A nanobody against a TIGR02453 family protein

The surface covered by this nanobody combines a helical face, bearing aromatic, aliphatic and basic side chains, with the exposed edge of an N-terminal strand. It belongs to a TIGR02453 family protein from Flavobacteriaceae. All structures and binding effects described here are computed predictions, not laboratory observations.

Target sequence: MAGGFFEPNKEDLFRIRKEFEIDASEIRKILNEKEFKKTFGNLLQTNAVKSAPKGFDKDHENIDLIKLKSFVVKRSYTNEEVLSEDFAETLVQHYKQLRLFFDYMSSVLTTDLNGVSLLDDL

Starting nanobody: QVQLVESGGGLVQAGGSLRLSCAASGRTDSIITMGWFRQAPGKERDIVAAIDPGSNFFYYADSVKGRFTISRDNAKNTVYLQMNSLKPEDTAVYYCNAHTEDAETGETTQSWGQGTQVTVSS

The two are predicted to dock like this:
């Protein structure tokens, strides 16, 4: 299983980076939750800038998150897991664990920096 | 409950392509995952691919990676399986599956379609 927020557009990426610059405590809580971390480990690091994006401090305490260009997790399954009679149930439980991560990132992308919804124009 | 109706199966030459569709109706707002399973004669039903409602998290069986693509059209509550580079080993009945969660109890249930036959001739 793999996925997440692959290569957000320039505006979305900036919004995410600003959120992490201001307050990364909630995303760190989600990513470091025991069951989530056991299942998915860390965010993939393969698409990060070397130092800092333009407009961000390379020495910021959250630079590890700010320098990412994608926000993706991966779980590889063993042959024994895949052949298990309960593999489909295992997969559903892993999708349920992803819900907080998806909801957090979606909330960031649908609100301004004050948490006001960008979708209220309807 | 969710009702699932598959379409798009048929007979195709090896190396060919098919696109399966699965239309969902009923309590579609409770869906955790949708996916495809397949069952060849005398074999167990195996998962092929799965997708979340946001189309952010994907699972593929190793035997289909790079050849099959799962996607979702949320406006139509329809999941697709694009099957390319088909092999005789892909011959099976393909079943659409959905897992739903009761928002009050947290209980998960499964729904299955009727199945659609895919036959790949050499």
């Amino acid at each position: 299983m793999a996925g997440g927020f692959f290569e957000p557009n320039k505006e979305d990426l900036f919004r995410i980076r600003k959120e992490f610059e201001i307050d990364a405590s909630e995303i760190r809580k989600i990513l470091n939750e025991k069951e989530f971390k056991k299942t998915f480990g860390n965010l993939l690091q393969t698409n990060a800038v070397k130092s800092a994006p333009k407009g961000f401090d390379k020495d910021h305490e959250n630079i590890d998150l700010i320098k990412l260009k994608s926000f993706v997790v991966k779980r590889s399954y063993t042959n024994e897991e895949v052949l298990s009679e309960d593999f489909a149930e295992t997969l559903v439980q892993h999708y349920k664990q992803l819900r907080l991560f998806f909801d957090y990132m979606s909330s960031v992308l649908t609100t301004d920096l004050n948490g006001v919804s960008l979708l209220d124009d309807l | 409950q969710v009702q699932l109706v598959e379409s798009g199966g048929g007979l195709v030459q090896a190396g060919g392509s098919l696109r399966l569709s699965c239309a969902a109706s009923g309590r579609t707002d409770s869906i955790i995952t949708m996916g495809w399973f397949r069952q060849a004669p005398g074999k167990e039903r195996d998962i092929v691919a799965a997708i979340d409602p946001g189309s952010n998290f994907f699972y593929y069986a190793d035997s289909v990676k790079g050849r099959f693509t799962i996607s979702r059209d949320n406006a139509k509550n329809t999941v697709y399986l694009q099957m390319n580079s088909l092999k005789p080993e892909d011959t099976a009945v393909y079943y659409c599956n959905a897992h739903t969660e009761d928002a009050e109890t947290g209980e998960t249930t499964q729904s299955w379609g009727q199945g659609t036959q895919v036959t790949v001739s050499s």

Residues are numbered sequentially along each chain, not by an antibody scheme. Every replacement is made in the binder, starting from the baseline, meaning the best design up to that point.

1. In the p.Asn56Ile mutant, predicted binding is stronger than in the starting design. Asn56, in CDR2, rests against target Gly4 and Phe102 and hydrogen-bonds to the Gly4 backbone through both its main chain and its side chain. Isoleucine gives up the side-chain bond, keeps the rest and reaches target Phe5, while binder Ile47 gains contact with target Leu91. A nonpolar group probably suits the two neighbouring phenyl rings better than an amide does. This mutant becomes the baseline.

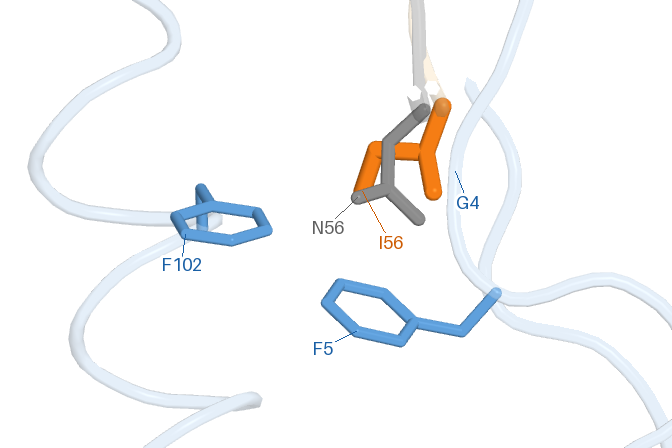
The p.Asn56Ile site, with the old side chain in gray, the new one in orange and target Gly4, Phe5 and Phe102 in blue. The close-ups each come from a single predicted structure, whose polar contacts are dashed; some don't hold up in repeat predictions, and the text doesn't count them.

2. Against the baseline, p.Thr33Ile is modelled as the stronger binder. This CDR1 position lies against target Tyr95 before and after, and exchanging a hydroxyl for more hydrocarbon plausibly gives the ring a better partner. The surroundings also shift: binder Phe57 and Tyr59 now meet target Met1, and binder Phe58 meets target Phe6. Binder Ile32 and Ile47 ease away from target Lys96 and Leu91 respectively, and the binder Ala50 backbone loses its hydrogen bond to Tyr95. The replacement is carried forward.

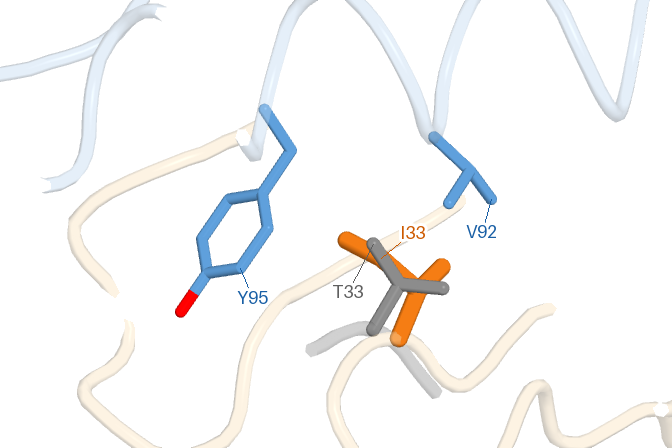
The p.Thr33Ile site with target Val92 and Tyr95.

3. Adding p.Phe57Asp to the binder is expected to make binding far weaker. Phe57, in CDR2, sits among target Met1, Tyr95, Leu98 and Phe102, whereas the mutant cannot be placed reliably on the target. A short carboxylate would probably leave this hydrophobic patch unfilled and be costly to strip of water. The baseline stands.

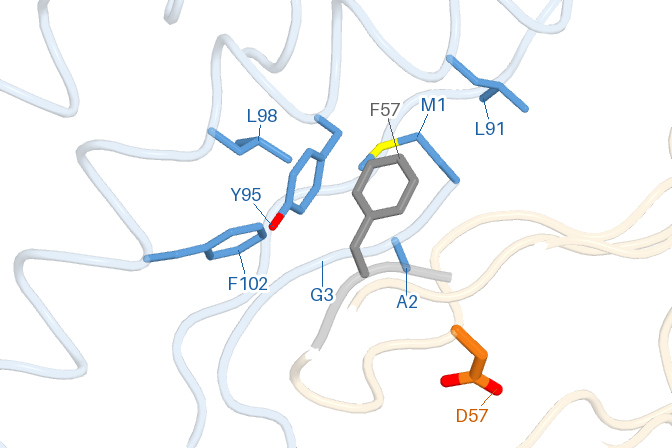
The p.Phe57Asp mutant laid onto the baseline pose, with target Met1, Tyr95, Leu98 and Phe102.

4. As a result of p.Phe58Glu, computed affinity decreases sharply. The main chain of this CDR2 residue still pairs with that of target Ala2, but its contact with target Phe6 disappears, and binder Phe57 parts from target Phe102. Backbone pairing alone seems unable to make up for the lost aromatic contacts, and Phe58 stays.

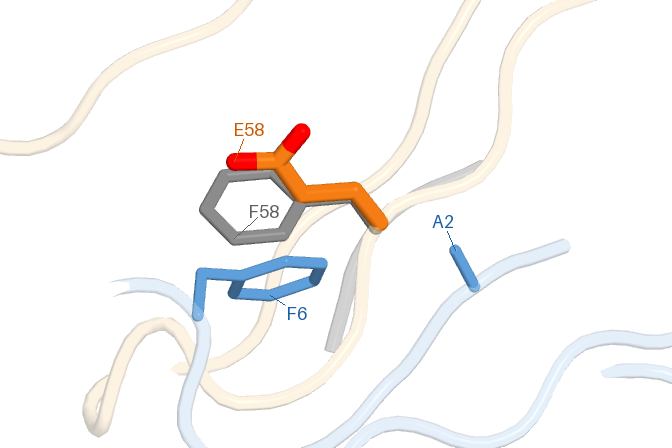
The p.Phe58Glu site with target Ala2 and Phe6.

5. Predicted affinity for the p.Phe57Tyr mutant goes down steeply. Tyrosine retains the contacts with target Met1, Tyr95, Leu98 and Phe102 and even adds a hydrogen bond to the backbone of target Leu91, so the contacts do not explain the loss. Possibly, burying a hydroxyl here costs more than the bond repays. Phenylalanine is retained.

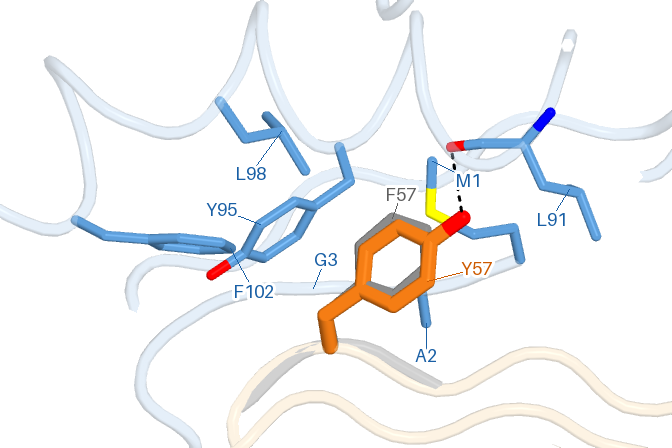
The p.Phe57Tyr site with target Met1, Leu91, Tyr95, Leu98 and Phe102.

6. In the p.Asp52Lys mutant, modelled binding is much weaker than in the baseline. Asp52, in CDR2, leans on target Tyr95, and with lysine no dependable bound arrangement emerges. The longer chain may not fit, or its reversed charge may be unwelcome near a target helix that carries Lys96 and Arg99. The replacement is dropped.

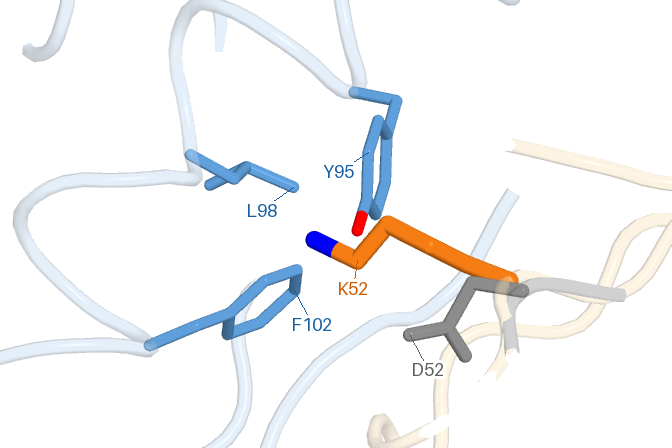
The p.Asp52Lys mutant superimposed on the baseline pose, with target Tyr95, Leu98 and Phe102.

7. Compared with the baseline, p.Glu101Tyr is predicted to bind far more weakly. Glu101, in CDR3, forms salt bridges with target Lys96 and Arg99. Neutral tyrosine can form neither, and the mutant's position on the target becomes uncertain. This basic stretch appears to need a countercharge, and the glutamate remains.

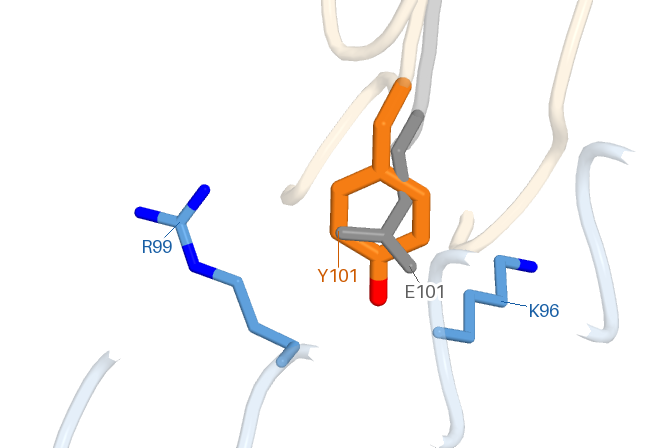
The p.Glu101Tyr site with target Lys96 and Arg99.

8. Introducing p.Gly54Tyr is expected to leave binding about the same. Neither residue at this CDR2 position makes a lasting contact with the target, which probably explains why so large a ring is tolerated. Binder Phe57 loses touch with target Phe102, at no evident net cost. The baseline is unchanged.

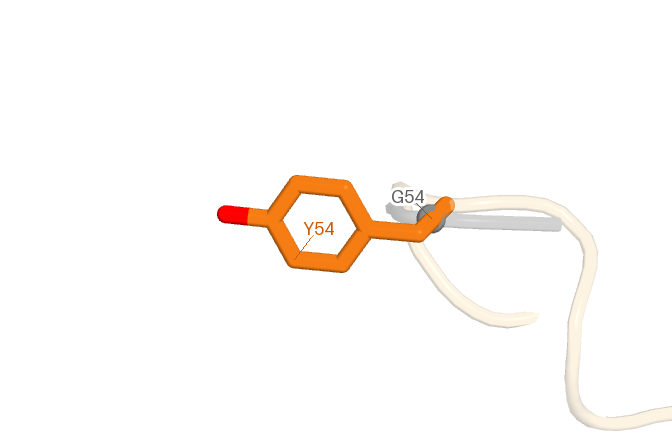
The p.Gly54Tyr site, with no target residue near enough to be drawn.

9. With p.Gly106Glu, computed affinity roughly holds. The backbone of Gly106, in CDR3, hydrogen-bonds to target Lys96, whereas glutamate only grazes that lysine and forms no salt bridge. An acid that is merely near a base seems to bring no net gain, and the replacement is not adopted.

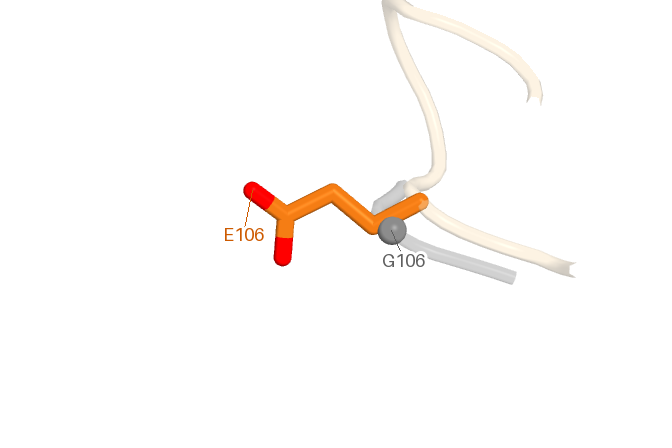
The p.Gly106Glu site, with no target residue within drawing range.

10. Predicted affinity for the p.Phe58Val mutant falls a long way. Valine preserves the main-chain hydrogen bond with target Ala2 and nestles against that residue, but does not reach target Phe6. Since both glutamate and valine lose this contact, the position appears to call for the reach or flat face of a ring, beyond simple hydrophobicity. Phe58 is kept.

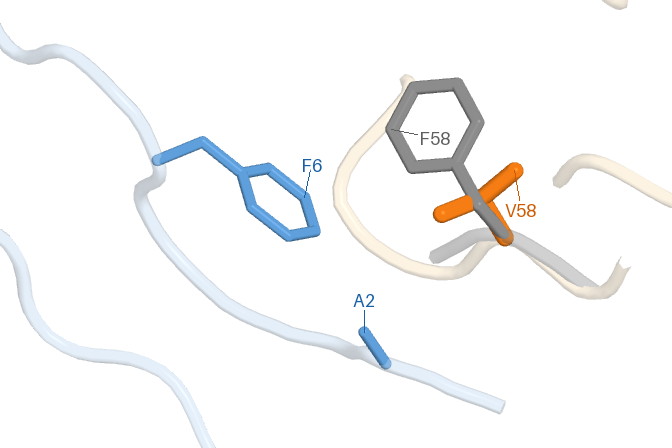
The p.Phe58Val site with target Ala2 and Phe6.

11. In the p.Tyr59Asn mutant, the modelled association is far weaker than in the baseline. Tyr59, in CDR2, spans target Met1, Tyr77, Phe87 and Leu91, linking strand, loop and helix. Asparagine yields no trustworthy model of the complex, presumably because a small polar amide cannot cover this broad, largely nonpolar cluster. The baseline stands.

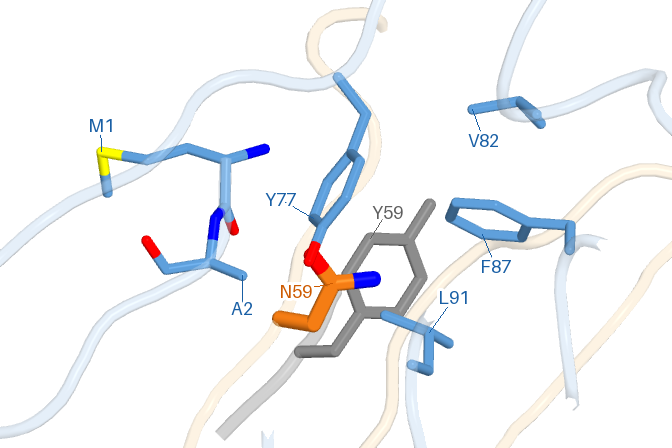
The p.Tyr59Asn mutant laid onto the baseline pose, with target Met1, Tyr77, Phe87 and Leu91.

12. Set against the baseline, p.Ile32Asp is computed to bind much more weakly. Ile32, in CDR1, only brushes target Val92, Tyr95, Lys96 and Arg99, and aspartate still skims the first three. The larger changes lie elsewhere: binder Glu101 loses its salt bridge to Arg99, binder Gly106 its hydrogen bond to Lys96, and binder Phe37 its contact with target Ala88. A new charge at the rim may unsettle the neighbouring polar network. The replacement is discarded.

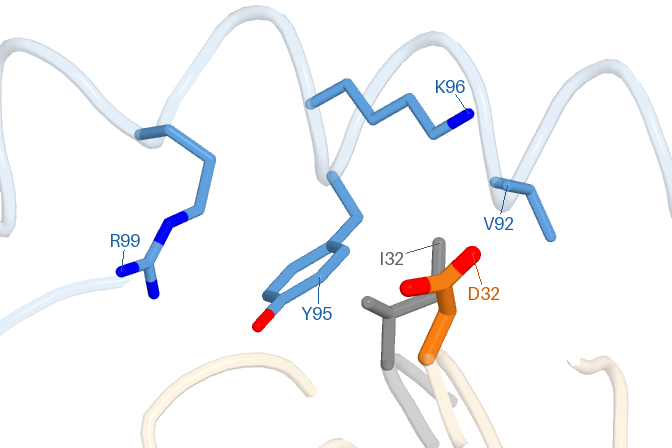
The p.Ile32Asp site with target Val92, Tyr95, Lys96 and Arg99.

13. Adding p.Ile56Leu to the binder is predicted to make binding tighter. In the present baseline, Ile56 touches target Phe102 but no longer target Phe5. Leucine engages both rings and keeps the main-chain bond to target Gly4. As the two side chains are isomers, the gain probably comes from shape, with leucine branching one carbon farther from the backbone. This mutant becomes the baseline.

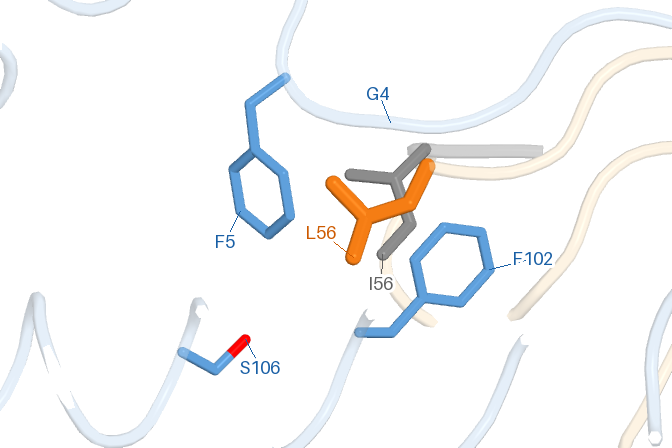
The p.Ile56Leu site with target Gly4, Phe5, Phe102 and Ser106.

14. As a result of p.Phe57Leu, modelled affinity decreases. Phe57 now contacts target Leu91 as well as Met1, Tyr95, Leu98 and Phe102, and leucine keeps all but Leu91. The penalty is milder than those seen for aspartate and tyrosine, suggesting a site that prefers pure hydrocarbon and is filled better by a phenyl ring. Phe57 stays.

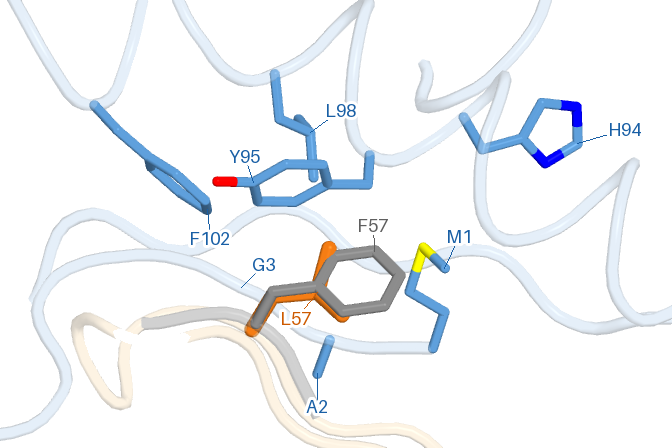
The p.Phe57Leu site with target Met1, His94, Tyr95, Leu98 and Phe102.

15. Predicted affinity for the p.Tyr59Gly mutant drops sharply. Glycine removes the side chain that joins target Met1, Tyr77, Phe87 and Leu91, and no convincing binding mode remains. Added flexibility may contribute, but the similar result with asparagine points to loss of the ring as the shared cause. Tyrosine is retained.

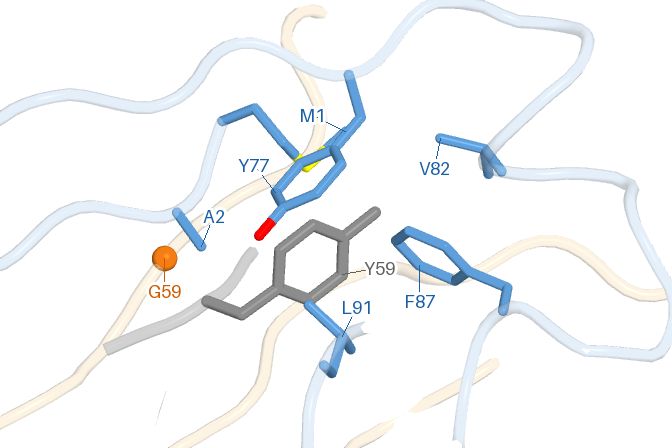
The p.Tyr59Gly mutant superimposed on the baseline pose, with target Met1, Tyr77, Phe87 and Leu91.

16. In the p.His99Leu mutant, computed binding is far weaker than in the baseline. Both side chains at this CDR3 position rest on target Val92, and the only contact lost is between Phe37 of the binder framework and target Ala88. This does not readily explain so large an effect, although histidine may help to set the local geometry. The replacement is not kept.

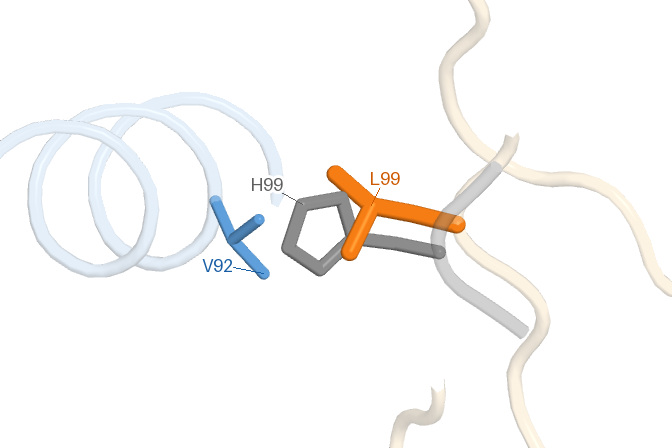
The p.His99Leu site with target Val92.

The best design overall is mutant 13, which carries p.Thr33Ile/p.Asn56Leu relative to the starting nanobody and is predicted to bind far more strongly than it.

Final sequence: QVQLVESGGGLVQAGGSLRLSCAASGRTDSIIIMGWFRQAPGKERDIVAAIDPGSLFFYYADSVKGRFTISRDNAKNTVYLQMNSLKPEDTAVYYCNAHTEDAETGETTQSWGQGTQVTVSS

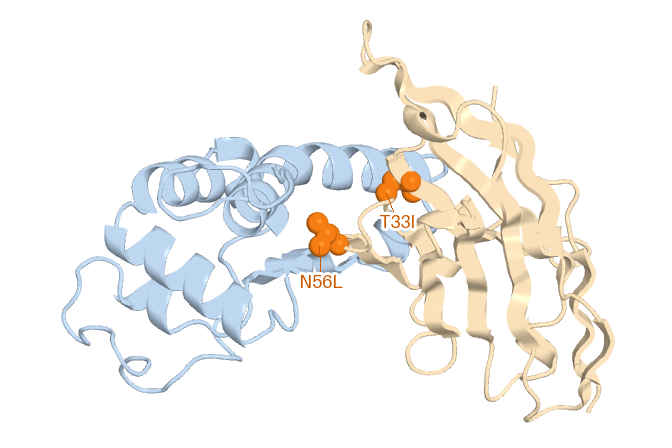
The whole final complex, with the target in pale blue, the binder in pale orange and the side chains of p.Thr33Ile/p.Asn56Leu as orange spheres.

The predictions favor a binder whose CDR2 pairs with the target's N-terminal strand through the main chain at positions 56 and 58, while large side chains cover the adjoining hydrophobic surface. Of the residues tried, the preferred ones are leucine at 56 against target Phe5 and Phe102, phenylalanine at 57 in the patch around target Tyr95 and Leu98, phenylalanine at 58 against target Phe6, and tyrosine at 59 across target Met1, Tyr77, Phe87 and Leu91. Around this core, the models favor binder Ile33, Ile32 and Asp52 beside target Tyr95, binder His99 on target Val92, and binder Glu101 as the countercharge to target Lys96 and Arg99.

They disfavor shrinking the rings at binder positions 57 to 59, placing an acid at 32, 57 or 58, adding a hydroxyl at 57, and substituting lysine at 52, leucine at 99 or tyrosine at 101. Positions 54 and 106 each tolerate the replacement tried, without benefit. The predicted gains come from exchanging small polar residues next to the target's aromatic rings for aliphatic ones of suitable shape, leaving the strand pairing and salt bridges intact.